Mutations in a minibinder against Pcc1

The target was the transcription factor Pcc1 from Mucorales, possibly a single domain of it.

Target sequence: MDNKIYIEIPFPNERFASIAQQVMNVDEELRTDQVKRVITHKDNLLHVQFECYNTKMLRVAVSSFLEYLTMVTRTMEEDFNN

Starting binder sequence: QISLEELRQFLLNLAEAINESHALDPEDFEKKADAFIKAFEKAIGGPISEETIELFKELPEEFAQQ

Backbone model:
């Protein structure tokens, strides 16, 4: 697959990045043979790699991930997860 | 050092800039909401308040608009 993107997203600390990784990985059942997504973290940086068959699928996959992650960060903010 | 609020706004802006806003499917989100909540509780090692759960399950207006 020639459509790849790698994203590093900084969190306030390593604990928040770790929580985000664990929560977002529950969505792994959406991975198909047309979309590959890998989520890890190092220190406070969430590492996300996408590989898709075409550019439109890549844009949708990345945008959807960002919108879901936004919901997760809102939940963290409400619950004071220090 | 970035705050969670600054990160949330940055993620919203980035999703919009990719030119595919509203990529989140409300029906898909509704089906997965409980799994997300359980994963979140497991990750923090404790329960999330009922108020927070209800807010998470109510899709924000930014995501619900076509």

All structures and outcomes here were model predictions, and experiments might show something different.

1. The binder mutations A15->Q + D28->W + S49->R + T52->V were tried together. A15 had rested on target L66, D28 had hydrogen-bonded to target Y68, S49 had grazed target D79, and T52 had lain against target E78. With these introduced, predicted affinity fell sharply. No reliable bound structure emerged, so the damage could not be traced to one mutation.

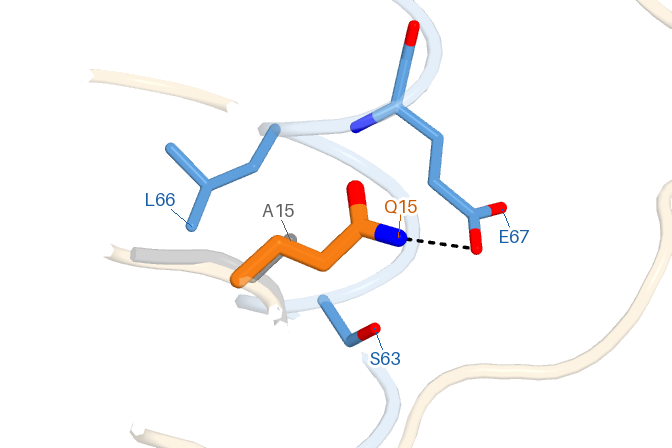
A15->Q beside target S63, L66 and E67, with the old side chain gray, the new one orange and target residues blue. Each close-up shows one of several predicted models, with close polar atoms joined by dashes; a bond that most other predictions lack is treated as absent in the text.

2. F63->Q replaced a loop phenylalanine that lay across target E67, T70 and M71. The modelled association deteriorated severely, leaving the binder without a dependable placement. Glutamine is smaller and polar, and probably could not replace the ring's broad nonpolar cover over this target helix.

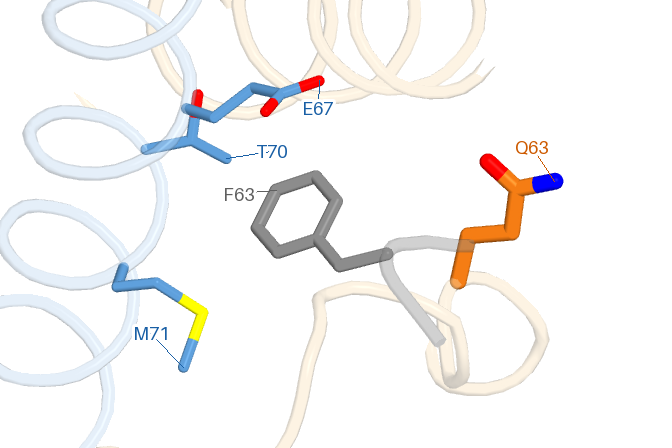
F63->Q, laid onto the earlier design's pose, with target E67, T70 and M71.

3. F40->L altered a residue of the binder's second helix that nestled among target I19, V23, V72, T75 and M76. The best design so far, still the starting sequence, was predicted to remain the better binder. Leucine reached only target V23 and T75, suggesting that this largely hydrophobic pocket needed bulk as well as nonpolar character.

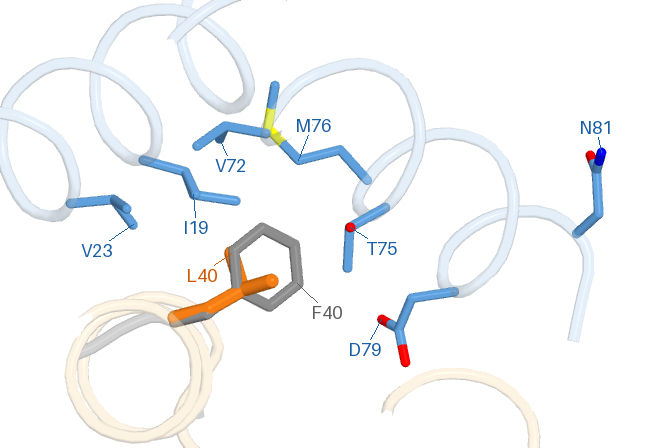
F40->L among target I19, V23, V72, T75 and M76.

4. F56->Y added a hydroxyl to a ring in the binder's third helix that touched target M71. Computed binding was essentially unaltered, and the mutation was not kept. Y56 retained that contact and hydrogen-bonded to target T75. Binder S49 gained hydrogen bonds to target D79, while binder L24 lost its backbone bond to target E67. The gains and losses may have cancelled.

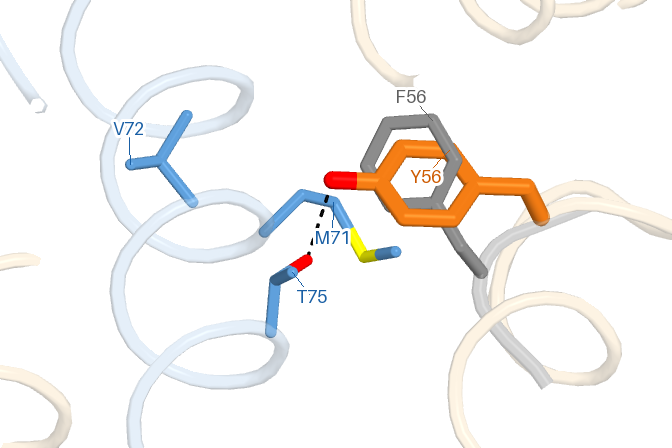
F56->Y with target M71, V72 and T75.

5. A43->Q lengthened a second-helix side chain that sat against target I19 and Q22. With glutamine introduced, predicted affinity dropped steeply, and no trustworthy complex resulted. The helices probably approached too closely here to admit much more than a methyl group.

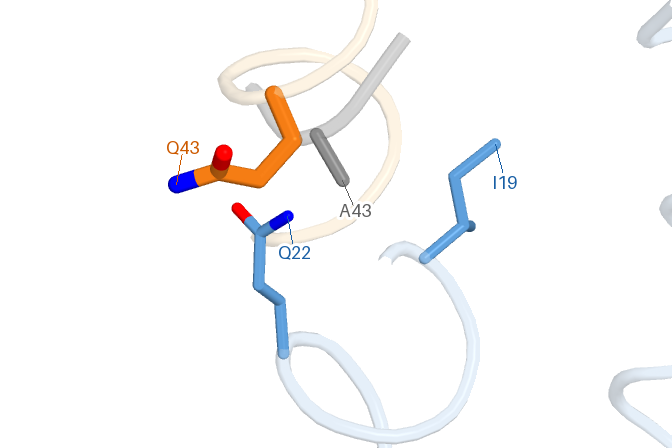
A43->Q, laid onto the earlier design's pose, with target I19 and Q22.

6. In A15->T + A39->V + A43->I + P60->D, the alanines had touched target L66, V23 and V26, and I19 and Q22, respectively, and the loop proline had met target M71 and R74. Association appeared far weaker in the prediction, with no settled binding mode. Beta-branched residues are bulkier than alanine and less comfortable in helices, a plausible cause, although the new aspartate could also have contributed.

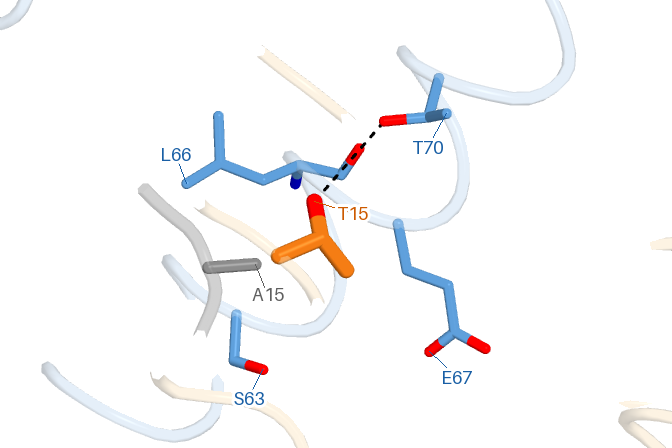
A15->T with target S63, L66, E67 and T70.

7. E5->N + A43->H + S49->H + T52->Y removed a negative charge near target E77, along with side chains lying by target I19 and Q22, D79, and E78, respectively. The best design so far was expected to bind far better than this variant, whose position on the target was uncertain. Crowding at binder position 43, as suspected in trial 5, may have outweighed any relief of charge repulsion.

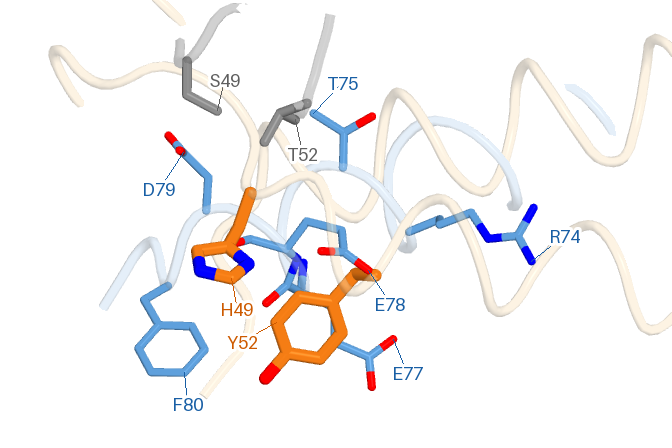
T52->Y + S49->H, laid onto the earlier design's pose, with target R74, T75, E78 and D79.

8. I2->R + D28->N + F29->W + F40->I changed the binder's contacts with target P10 and F11 (from I2), Y68 (from D28 and F29), M71 (from F29) and the pocket around V72 (from F40). Computed binding was much weaker, and the new contacts could not be established. Isoleucine may have underfilled the pocket, as leucine seemed to, but its effect was not isolated.

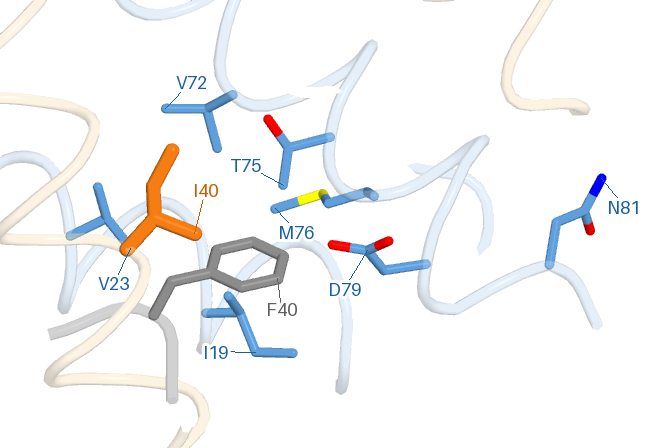
F40->I among target I19, V23, V72, T75 and M76.

9. E20->L replaced a loop glutamate that leaned on target R59 and made a backbone hydrogen bond to target S63. With leucine introduced, predicted affinity fell. L20 only brushed target R59, and the hydrogen bond was gone. An acidic side chain probably suited the neighbouring arginine better and helped to position the loop.

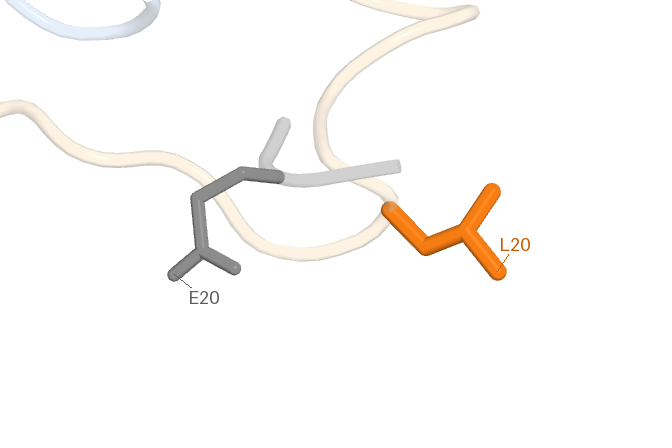
E20->L, with the old binder laid onto the new pose and no target residue near enough to draw.

10. L4->F + D25->V + F36->I + F40->Q came next. L4 had fitted among target P12, F16, M76 and E77, and D25 had skimmed target Y68. F36 had covered target V23, V26, Y68 and V72, beside the pocket holding binder F40. Modelled association deteriorated greatly, and no clear arrangement was found. Losing both rings and putting an amide into a hydrophobic site were plausible causes, though inseparable from the other changes.

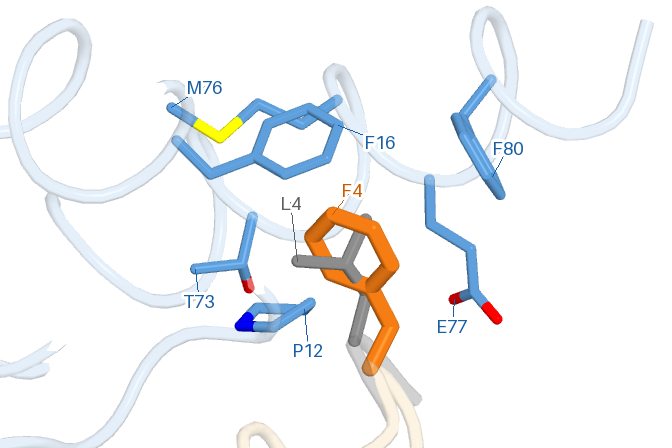
L4->F with target P12, F16, M76 and E77.

11. R8->N + F29->L + A35->S + F36->I removed an arginine that touched target T70 and R74 and formed a salt bridge with target E77. It also replaced an alanine at the edge of target V26 and the rings lying against target Y68. The best design so far remained the better predicted binder by a wide margin. The variant could not be placed with confidence, perhaps because the smaller side chains left the tyrosine poorly covered.

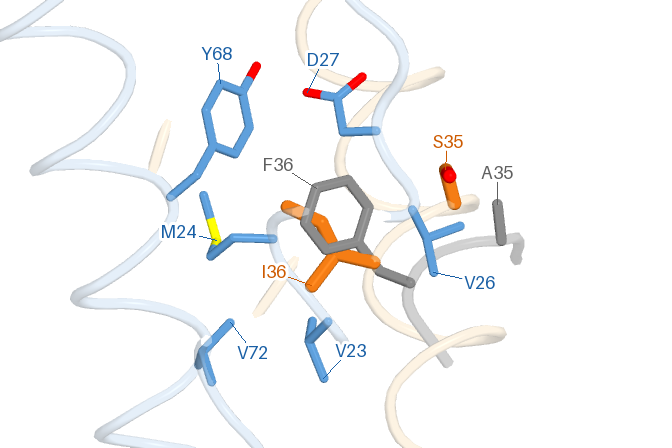
F36->I + A35->S with target V23, V26, Y68 and V72.

12. In Q1->S + D28->E + F29->M + F63->I, Q1 had hydrogen-bonded to the backbone of target P12, D28 and F29 had engaged target Y68, and F63 had covered target E67, T70 and M71. Computed binding was far weaker, with no credible complex. Losing the F63 ring may have been enough, given trial 2, although isoleucine was never tried there alone.

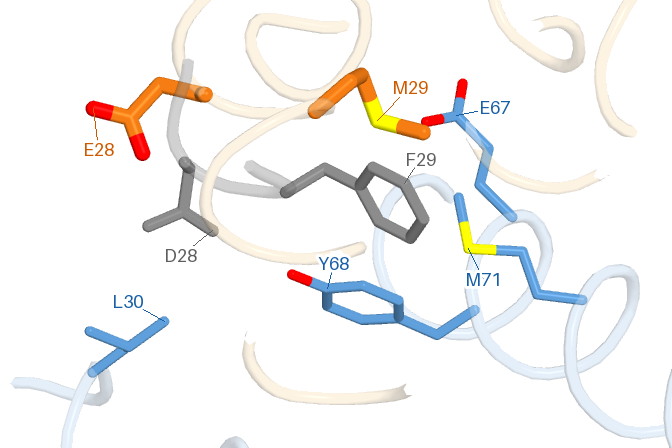
F29->M + D28->E with target L30, E67, Y68 and M71.

13. E5->D + H22->I + K32->L + F36->Y altered the acid near target E77, a loop residue backbone-bonded to target E67, the lysine paired with target D27, and the ring between target V23 and Y68. With these introduced, predicted affinity plunged and the bound geometry became uncertain. Leucine cannot form the lysine's salt bridge, and burying a tyrosine hydroxyl can be costly, so either might have contributed.

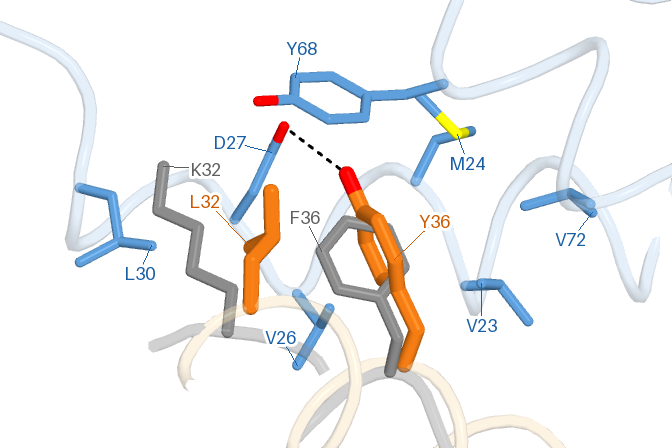
F36->Y + K32->L with target V23, V26, D27, L30 and Y68.

14. I2->E + L14->Y + E20->Y + A39->L changed residues that met target P10 and F11, L66, R59 and S63, and V23 and V26, in that order. Association seemed to worsen drastically in the model, which offered no reliable interface. The loss of binder E20 echoed trial 9, and leucine may have been too large at position 39, but neither explanation was tested separately.

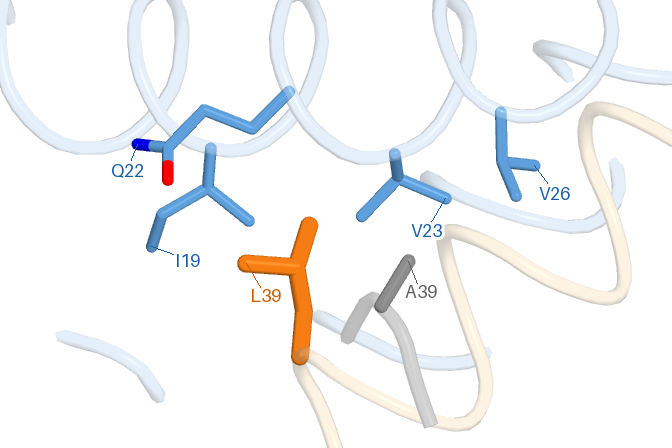
A39->L, laid onto the earlier design's pose, with target I19, Q22, V23 and V26.

15. In R8->A + I18->L + I48->L + L55->F, R8 had touched target T70 and R74 and paired with target E77, and I18 had met target R59 and V62. I48 had grazed target D79, and L55 had rested on target E78. The best design so far was outperformed in predicted binding, and all four mutations were carried forward. A8 now touched target T73, L18 kept target V62, L48 settled against target D79, and F55 spread over target R74, T75 and E78. Broader packing along this target helix may have more than repaid the lost salt bridge, though no mutation could be credited individually.

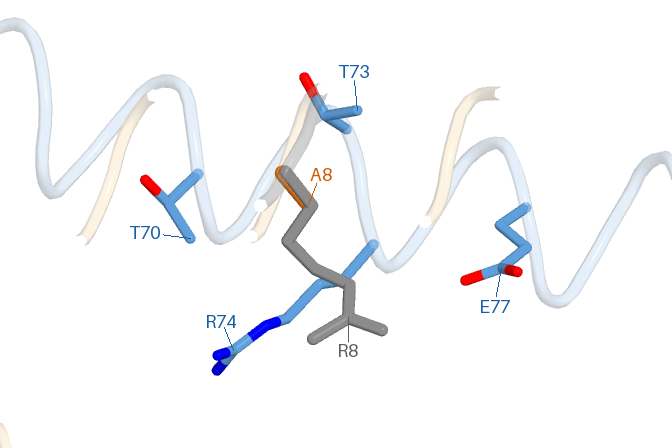
R8->A with target T70, T73, R74 and E77.

16. F29->M exchanged the second-helix ring lying on target Y68 and M71 for a flexible side chain. Computed binding was weaker than for the new best design so far. Methionine reached the same partners, so the local contacts did not explain the decline, although binder H22 lost a hydrogen bond to target E67. A flat, rigid ring may have fitted the tyrosine more closely.

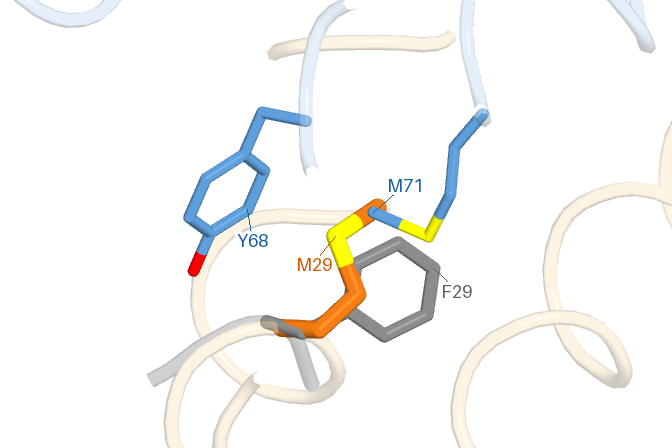
F29->M with target Y68 and M71.

17. A15->L + H22->N + A43->E + L59->I changed residues then in contact with target S63 and L66, E67, I19 and Q22, and M71, respectively. With these introduced, predicted affinity fell heavily, and no convincing complex formed. Both alanines had been enlarged, so crowding was again a reasonable inference, though binder position 15 was never varied alone.

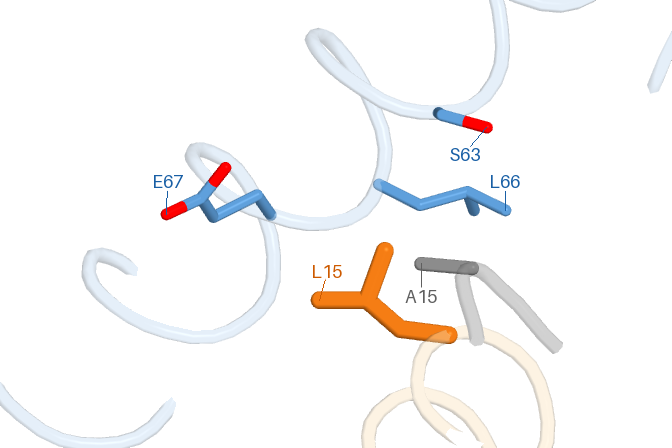
A15->L with target S63, L66 and E67.

18. L24->I reshaped a loop residue that touched target E67, Y68 and M71 and made a backbone hydrogen bond to that glutamate. Modelled association improved, and the mutation was kept. I24 still lay on target E67 and Y68 but gave up the other interactions, and some hydrogen bonds elsewhere disappeared too. However, binder E20 gained a salt bridge with target R59, and binder L11 and L18 reached target T70 and S63, respectively. The benefit was perhaps indirect, with beta-branching shifting the loop into a more favorable position.

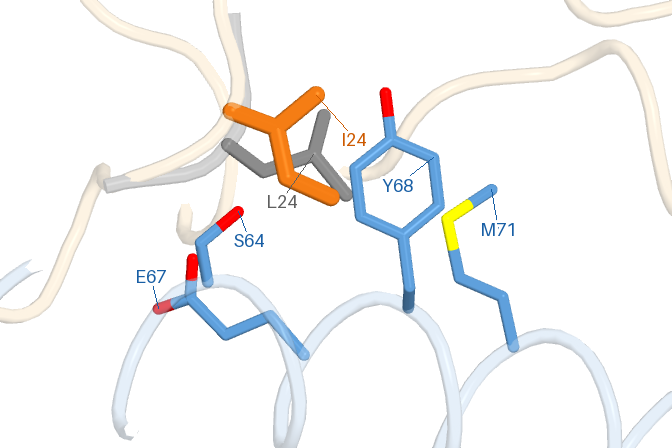
L24->I with target S64, E67, Y68 and M71.

19. In L14->V + L18->E + D28->L + F36->W, L14 and D28 had only skimmed target L66 and Y68, respectively. L18 had rested on target V62 and S63, and F36 on target V23, M24 and Y68. The best design so far was predicted to remain much the better binder. Yet V14 met target L66, E18 formed a salt bridge with target R59, and W36 extended to target V26 and V72, while L28 made no lasting contact. Binder E20 lost its bonds to target R59 and S63, and binder H22 its backbone bond to target E67. E18 may have competed for the arginine and unsettled the loop, a cost that wider packing apparently did not cover.

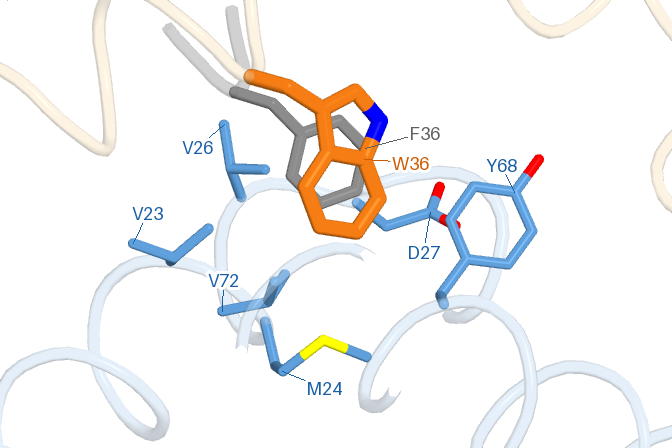
F36->W with target V23, M24, V26, Y68 and V72.

The best design overall came from trial 18. It carried R8->A + I18->L + L24->I + I48->L + L55->F and was predicted to bind far better than the starting design.

Final binder sequence: QISLEELAQFLLNLAEALNESHAIDPEDFEKKADAFIKAFEKAIGGPLSEETIEFFKELPEEFAQQ

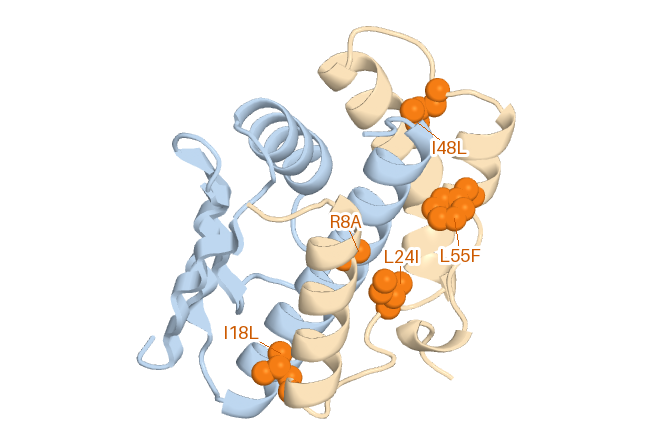
The final complex, with the target pale blue, the binder pale orange and side chains that differ from the start as orange spheres.

The predictions favored a binder that covered the target's helices with closely fitted nonpolar side chains. Single mutations supported phenylalanine at binder position 40, in the pocket of target I19, V23, V72, T75 and M76; at 29, against target Y68 and M71; and at 63, across target E67, T70 and M71. Binder position 56 accepted either phenylalanine or tyrosine. Binder L4, L7 and L11 supplied further hydrophobic contact but were little tested, and the evidence for binder A8, L18, F36, L48 and F55 came only from combined mutations.

The predictions also favored alanine at binder position 43 and, less certainly, at 15 and 39. In the loop after the binder's first helix, they preferred isoleucine at 24 and glutamate at 20, facing target R59, with backbone hydrogen bonds to target S63 and E67. The salt bridge from binder K32 to target D27 persisted, whereas the one to target E77 was dispensable in the combination that was kept. The changes to avoid were enlarging the close-set alanines, trading the interface rings for smaller or polar side chains, and disturbing the loop's hold on target R59, S63 and E67.